Student: The target is a threonine/serine exporter family protein from Gammaproteobacteria.

Target sequence: MPPRELAVSTQRSISRLVAQAGQMLLAHGAESTLVSDIMRRIGLACGVNEVAVALSANALVVTTVMDGHCITTTRSCADRGINMRVITQIQRICIMMERGL

Starting binder: MDFDEAVEEMYENAKDPEEFFLLAQKYFKEAFKNDPDNAREFLRALKRADSDFGNLIARLLVAGYLKRADPEDQEDALEILDDLLDDDDDDD

Modelled complex:
């Protein structure tokens, strides 16, 4: 795969990852500003330049930007039961990843 | 290697989420270097041990590895990530 095509495919997959992570965190009862913060940290830690998040009661929308290329991804949201332990643990790991680990 | 046993030891030995993730990175890298299919099996073991935490960790592991992988390994790592992402889309 040519390097530019690999970069775009990677951004697309990171965008899906960020959206799925947000979906999972919301399903566990995380407050929306915390979910947005973790989603942004994941995207930035994975190498995208910007992450914009919009959350609603039934859906989330995330836009990533990498080298001027924007990808927007949406997912529906459903409850899975509250688990703040998972949310907190993931937040700590995302902070670690931001530091280059 | 029995990856379910490895994951069980990780839960027993890691004192905090940071140590857990560092151990996971080590196991994933070693498995991937041997055979990318071993890396897939390790990720499956993570998901079996805790479907919520394990699914999130598996994704972060692969994405983090992909960022640092040699060019020759990036396509294999991306394929593993996409497989994880597709498995969670169980509305199909």
């Amino acid at each position: 795969m040519p390097p530019r095509e690999l970069a775009v495919s990677t951004q697309r997959s990171i965008s899906r990852l960020v959206a799925q992570a947000g979906q999972m965190l919301l399903a566990h009862g995380a407050e929306s500003t915390l979910v947005s913060d973790i989603m942004r940290r994941i995207g930035l830690a994975c190498g995208v330049n910007e992450v914009a998040v919009a959350l609603s009661a039934n859906a989330l929308v995330v836009t990533t930007v990498m080298d001027g290329h924007c990808i927007t991804t949406t997912r529906s949201c459903a409850d899975r039961g509250i688990n703040m332990r998972v949310i907190t643990q993931i937040q700590r790991i995302c902070i670690m990843m931001e530091r280059g680990l | 290697m029995d990856f379910d046993e490895a994951v069980e030891e990780m839960y027993e030995n890691a004192k905090d989420p940071e140590e857990f993730f560092l151990l996971a990175q080590k196991y994933f890298k070693e498995a991937f270097k041997n055979d990318p299919d071993n890396a897939r099996e390790f990720l499956r073991a993570l998901k079996r041990a805790d479907s919520d935490f394990g699914n999130l960790i598996a994704r972060l592991l692969v994405a983090g590895y992909l960022k640092r992988a040699d060019p020759e390994d990036q396509e294999d790592a991306l394929e593993i990530l996409d497989d994880l992402l597709d498995d969670d889309d169980d509305d199909d």

Tutor: Every structure and every effect on binding here is computed, a prediction model's judgment of the interface rather than a measurement.

Student: What happens if the first step changes the binder's Phe21 to Thr and Phe53 to Ala?

Tutor: That is a predicted loss, so the starting design remains the template. Phe21 lies against the target's Ile93, Met96 and Met97, whereas Thr reaches only Met96. Phe53 covers target Val86, Gln89, Ile90 and Ile93, whereas Ala just grazes Gln89. Less nonpolar surface is probably buried, though neither replacement can be blamed alone.

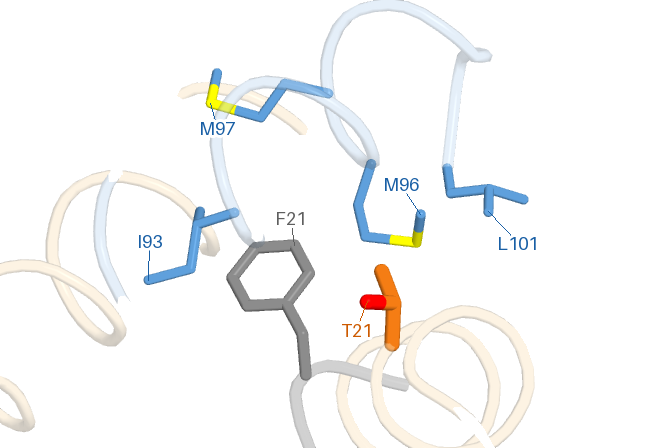
Phe21 to Thr near target Ile93, Met96 and Met97, with the old side chain gray, the new one orange and target residues blue. These views use one predicted model apiece and draw its polar contacts as dashes; the text counts only contacts that most of the models share.

Student: And Phe53 to Asn with Leu81 to Gln?

Tutor: The score is essentially level, and neither is kept. Asn53 trades the ring's nonpolar contacts for a hydrogen bond to target Gln89, while Gln81 stays against target Ser13 and adds a hydrogen bond to it. The binder also shifts, so the new polar contacts may offset the lost packing.

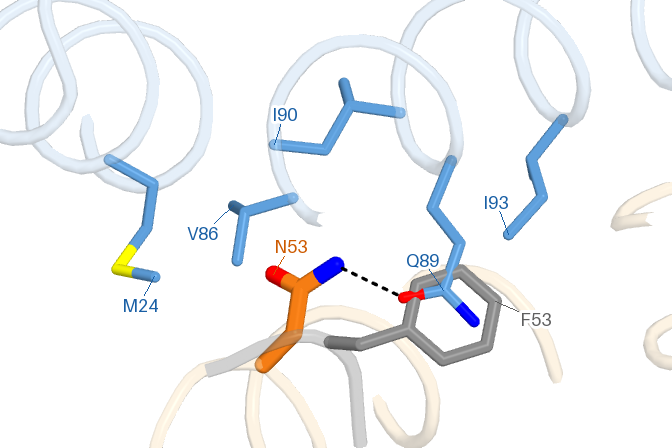
Phe53 to Asn beside target Val86, Gln89, Ile90 and Ile93.

Student: What about Asp52 to Glu and Leu60 to Phe?

Tutor: This pair is superior by the score and becomes the template. Both sit in the binder's fourth helix. Asp52 hydrogen-bonds to target His28; the longer Glu instead hydrogen-bonds to Asn83, forms a salt bridge with Arg85 and touches Val86. Leu60 meets the target's Ile42, Ile90 and Met97, while Phe spans Leu17, Ile42, Ile93 and Met97. The ring plausibly fills this hydrophobic patch more fully, but the credit belongs to the pair.

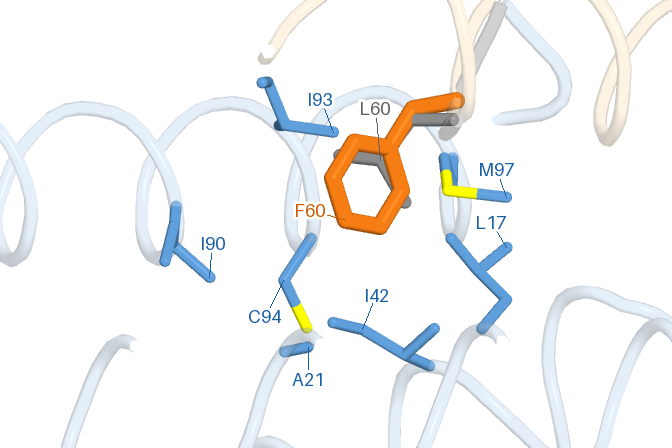
Leu60 to Phe among target Leu17, Ile42, Ile90, Ile93 and Met97.

Student: How does Asp82 to Leu fare?

Tutor: It brings a large predicted loss and is dropped. Asp82, in the binder's fifth helix, hydrogen-bonds to target Ser13, which a leucine side chain cannot do. No reliable arrangement of the complex emerges with Leu, so that explanation is tentative.

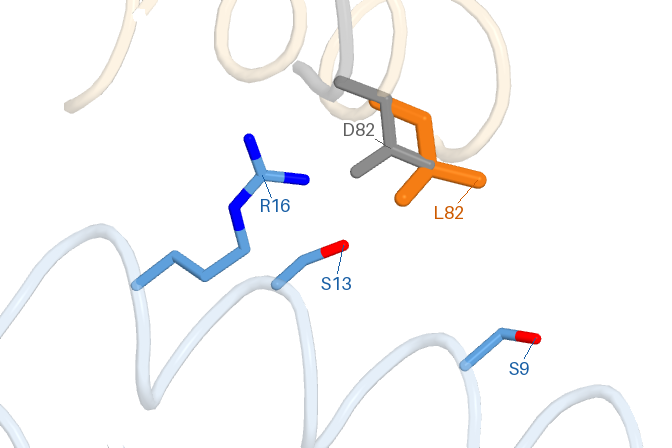
Asp82 to Leu near target Ser9, Ser13 and Arg16.

Student: Suppose we change Glu52 to Ile and Phe53 to Tyr.

Tutor: The prediction hardly moves, and the template stands. Ile52 gives up the hydrogen bond to target Asn83 and the salt bridge with Arg85, while Tyr53 rests against target Gln89 as Phe does. Those Glu52 bonds seem dispensable, unless other changes compensate, such as a new salt bridge from binder Asp82 to target Arg16.

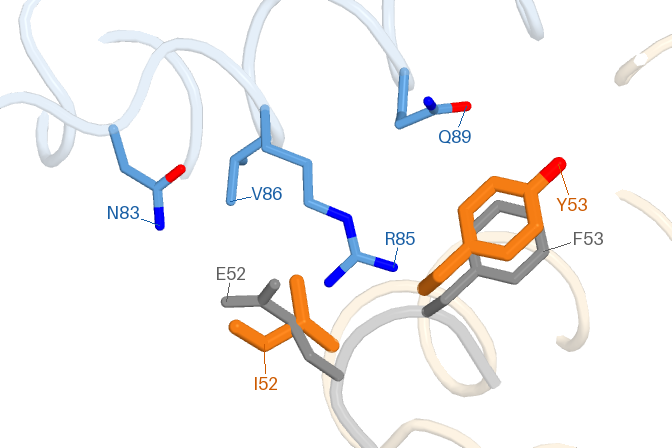
Glu52 to Ile and Phe53 to Tyr beside target Asn83, Arg85, Val86 and Gln89.

Student: What does Leu85 to Glu do?

Tutor: It is inferior by the score, so Leu stays. In the fifth helix, Leu85 touches the target's Ser13, Arg16 and Leu17, and its backbone hydrogen-bonds to Gln20. Glu gains a salt bridge with Arg16 and a hydrogen bond to Ser13, but loses Leu17 and Gln20. The binder's second helix also loses contact with target Leu101. An attractive charge pair evidently does not guarantee a better interface.

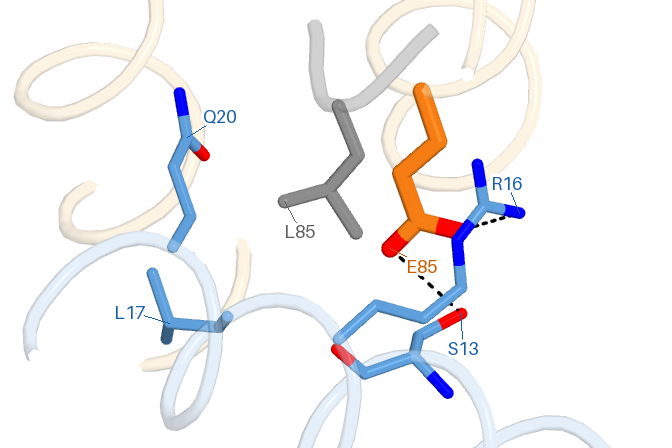
Leu85 to Glu with target Ser13, Arg16, Leu17 and Gln20.

Student: And Asp91 to Asn?

Tutor: There is no real predicted change, and it is not adopted. Neither side chain, near the binder's C-terminus, makes lasting contact with the target, which probably explains why removing the charge matters little.

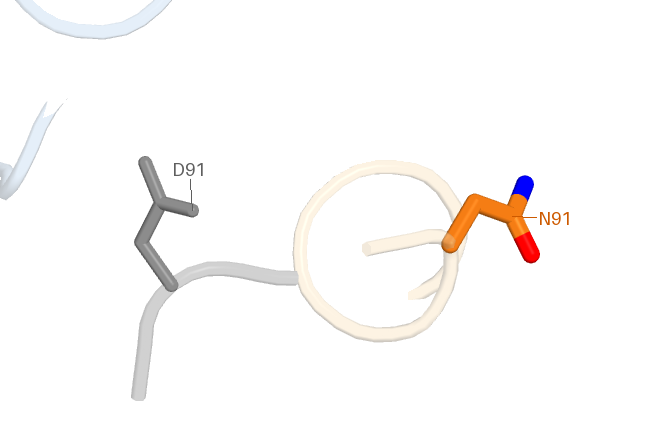
Asp91 to Asn, with the old binder overlaid on the new pose and no target residue near enough to draw.

Student: How about Arg59 to Lys together with Leu85 to Phe?

Tutor: A predicted loss follows, and both are discarded. Lys59 preserves arginine's hydrogen bond to target Gln20 but not its contact with Leu17. Phe85 still meets target Arg16 and Leu17, but loses Ser13 and the backbone bond to Gln20. Either replacement could be responsible.

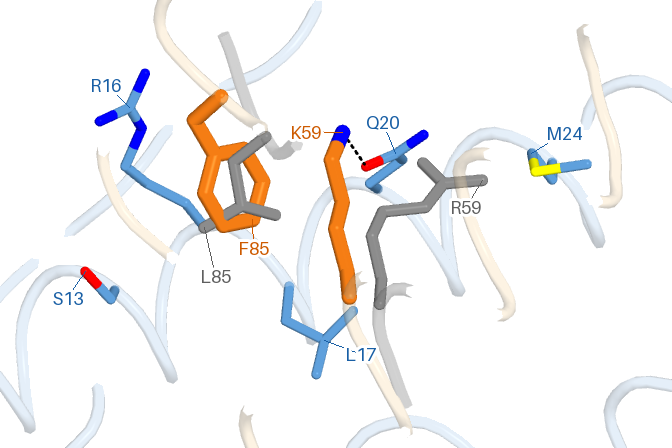
Leu85 to Phe and Arg59 to Lys around target Ser13, Arg16, Leu17 and Gln20.

Student: What if the step is Asp86 to Ile plus Asp91 to Glu?

Tutor: That design is far inferior by the score and is set aside. Asp86 forms a salt bridge with target Arg16, which Ile merely brushes, and position 91 stays out of steady contact. The lost charge pair is the likelier cause, although this step does not isolate it.

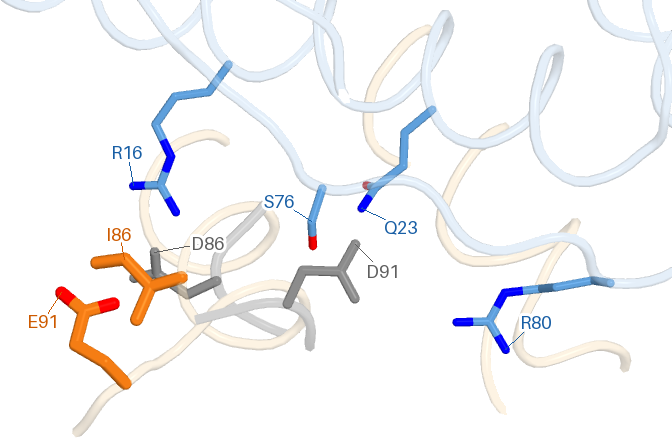
Asp86 to Ile and Asp91 to Glu, with target Arg16, Gln23, Ser76 and Arg80.

Student: What comes of Asp89 to Glu?

Tutor: The score holds steady, so the template keeps Asp. Both acids form salt bridges with the target's Arg16 and Arg75, and Glu also leans against Arg75. With the charge preserved, either length appears to serve.

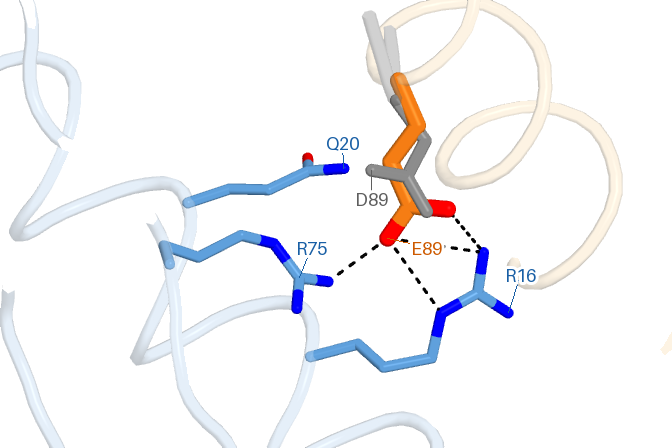
Asp89 to Glu near target Arg16, Gln20 and Arg75.

Student: And Phe53 to Asn by itself?

Tutor: It is a predicted tie, and Phe remains. In this template the ring rests only against target Gln89, so there may be little to lose when Asn just skims Val86 and Gln89.

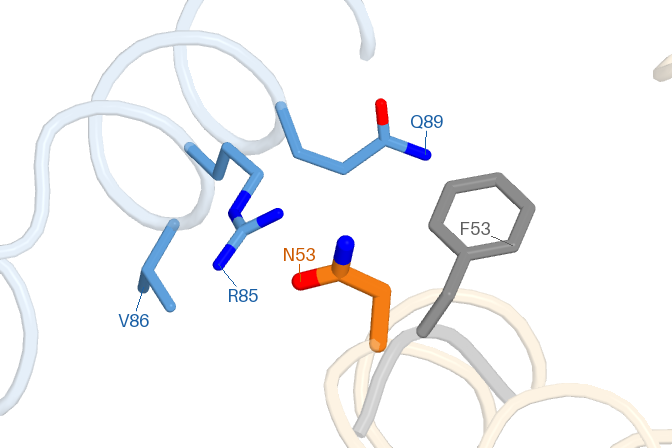
Phe53 to Asn beside target Arg85, Val86 and Gln89.

Student: Where does Leu66 to Trp leave us?

Tutor: With a large predicted loss and the same template. Leu66, in the fourth helix, touches target Thr10, and Trp reaches both Thr10 and Ile14. Meanwhile the binder's Phe21, Leu22 and Gln25 lose target Leu101. The bulky ring may disturb how the binder sits, but the contacts alone don't explain so large a drop.

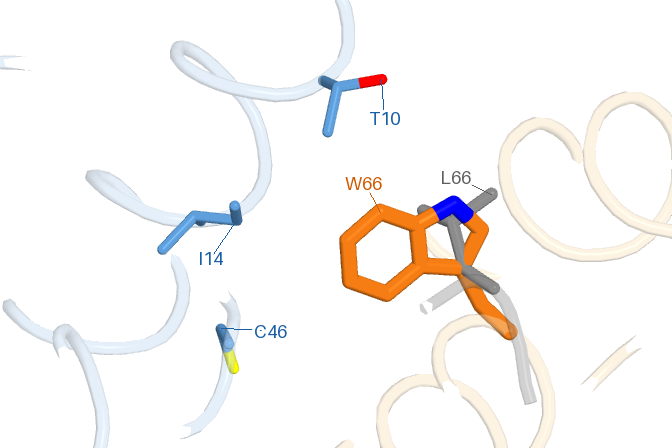
Leu66 to Trp near target Thr10, Ile14 and Cys46.

Student: What about Leu85 to Tyr?

Tutor: By the score it is much inferior, and it is dropped. Tyr hydrogen-bonds to the backbone of target Ser13 and Leu17, but loses leucine's packing against Leu17 and the backbone bond to Gln20. Taken with the Phe design, this suggests an aromatic ring fits poorly here.

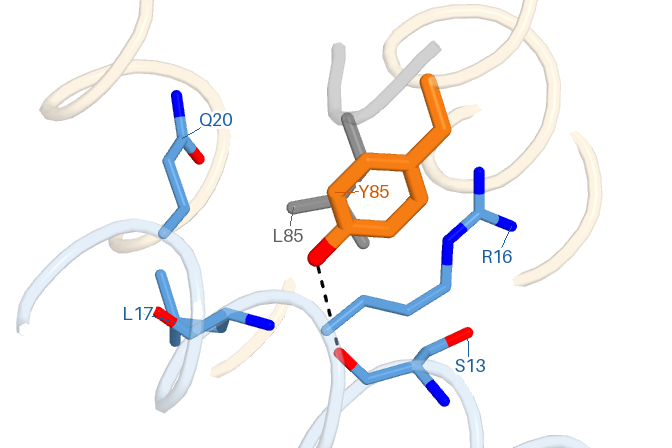
Leu85 to Tyr with target Ser13, Arg16, Leu17 and Gln20.

Student: And Leu85 to Asp?

Tutor: This is a predicted gain, and it becomes the template. Asp exchanges all of leucine's contacts for a salt bridge with target Arg16. The binder shifts, and its Phe21 leaves target Leu101 to regain Ile93 and Met97. Since Glu also pairs with Arg16 yet scores below Leu, charge cannot be the whole reason. The shorter acid may let the binder settle more favorably.

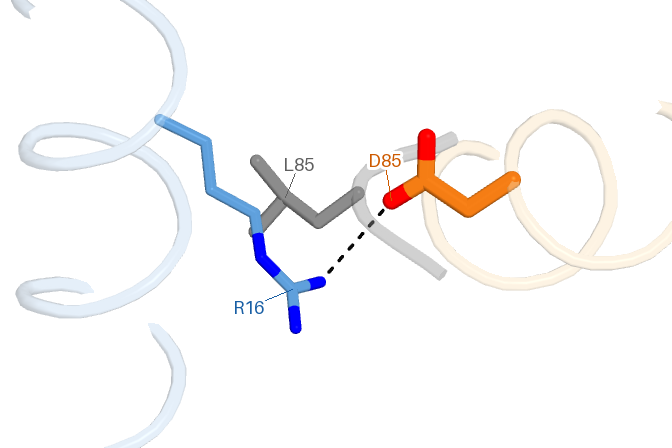
Leu85 to Asp beside target Arg16, with the old binder overlaid on the new pose.

Student: How do Pro17 to Ala and Phe53 to Gln fare?

Tutor: Together they give a large predicted loss, and neither is kept. Ala17, in the second helix, retains proline's contacts with target Gln89 and Arg92. Phe53 now lies against target Met24 and Gln89, and Gln swaps both for Val86. The contacts change more at position 53, but this step cannot separate the two replacements.

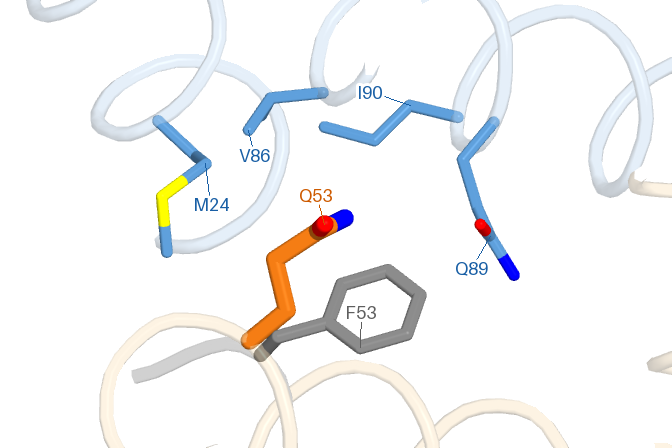
Phe53 to Gln among target Met24, Val86, Gln89 and Ile90.

Student: What is the effect of Leu81 to Phe?

Tutor: It comes out inferior by the score, so Leu stays. Leu81 only grazes target Ser13, while Phe presses against Ser13 and Ile14. Elsewhere, binder Phe21 loses target Met97, and binder Glu52 loses target Gln20 and Met24. Added bulk here may cost better contacts farther away.

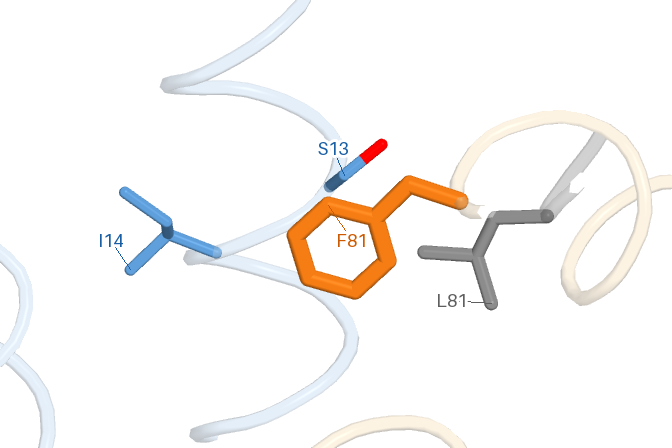
Leu81 to Phe beside target Ser13 and Ile14.

Student: Suppose we change Phe21 to Ser and Leu78 to Ser.

Tutor: The predicted loss is large, and the template is unchanged. Ser21 keeps only Met96 of the ring's partners, losing target Ile93 and Met97. Leu78 rests against target Ser9 and Thr10, whereas Ser touches Leu6 and hydrogen-bonds to Thr10. The binder shifts too. Shrinking two hydrophobic side chains probably weakens the packing, though their shares are unknown.

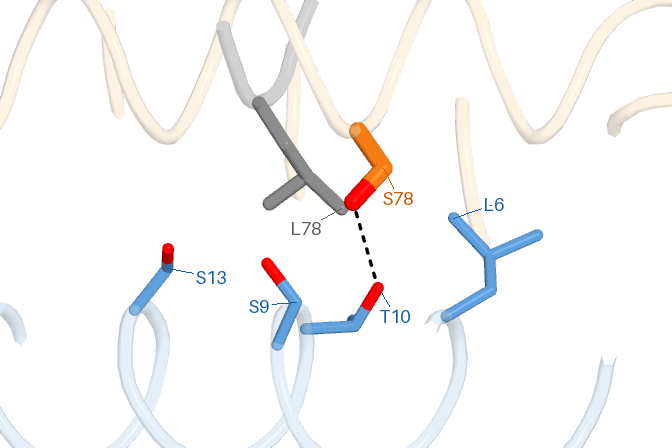
Leu78 to Ser near target Leu6, Ser9, Thr10 and Ser13.

Student: And Phe53 to Gln alone?

Tutor: It is far inferior by the score and is discarded, so Gln can cause a large drop without Ala17. It keeps target Met24 and adds Val86 but loses Gln89, while binder Phe21 loses target Met97. Asn is tolerated on earlier templates, so polarity alone is no explanation. The ring may matter more in the shifted arrangement.

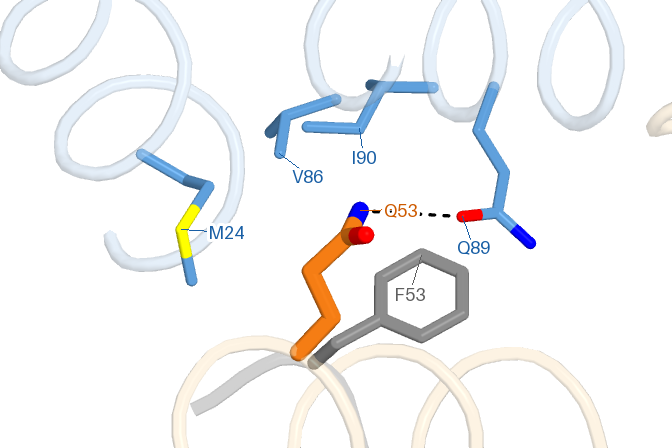
Phe53 to Gln with target Met24, Val86, Gln89 and Ile90.

Student: Which design is best overall?

Tutor: The one carrying Asp52 to Glu, Leu60 to Phe and Leu85 to Asp. It is a large predicted gain over the start, with a confidently modelled interface.

Final binder: MDFDEAVEEMYENAKDPEEFFLLAQKYFKEAFKNDPDNAREFLRALKRADSEFGNLIARFLVAGYLKRADPEDQEDALEILDDLDDDDDDDD

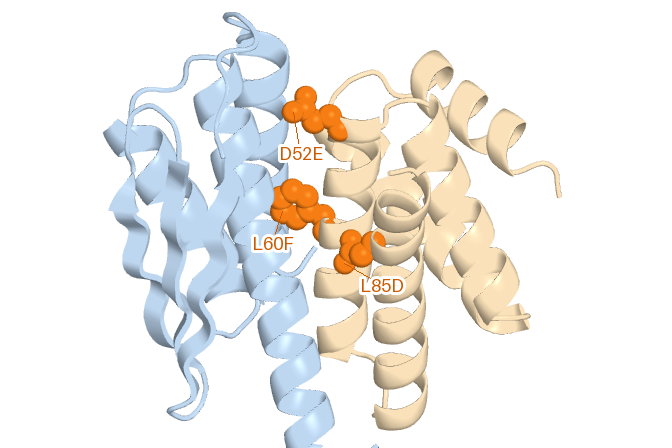
The whole final complex, with the target pale blue, the binder pale orange and the side chains that differ from the start as orange spheres.

Student: So what does this target want from a binder?

Tutor: The predictions favor a hydrophobic center. Binder Phe21 covers target Ile93, Met96 and Met97, Phe60 spans Leu17, Ile42, Ile93 and Met97, and Leu56 lies against Ala21, Met24 and Ile90. The evidence for both rings comes from paired replacements, and that for Leu56 from contacts alone. Binder Glu52 and Arg59 add polar links to target Arg80 and Gln20, respectively.

Along the fifth helix, they favor acids near target Arg16, particularly the short Asp at binder position 85. Asp82 and Asp86 also seem worth keeping, although neither makes a steady contact in the final model. Position 89 accepts either acid, and position 91 appears unimportant.

They disfavor large rings at binder positions 66, 81 and 85, Glu at 85, Gln at 53, hydrophobic replacements for Asp82 and probably Asp86, and designs that shrink Phe21 along with Phe53 or Leu78. An extra local contact often fails to help, so each replacement is best judged by how the whole binder sits afterward.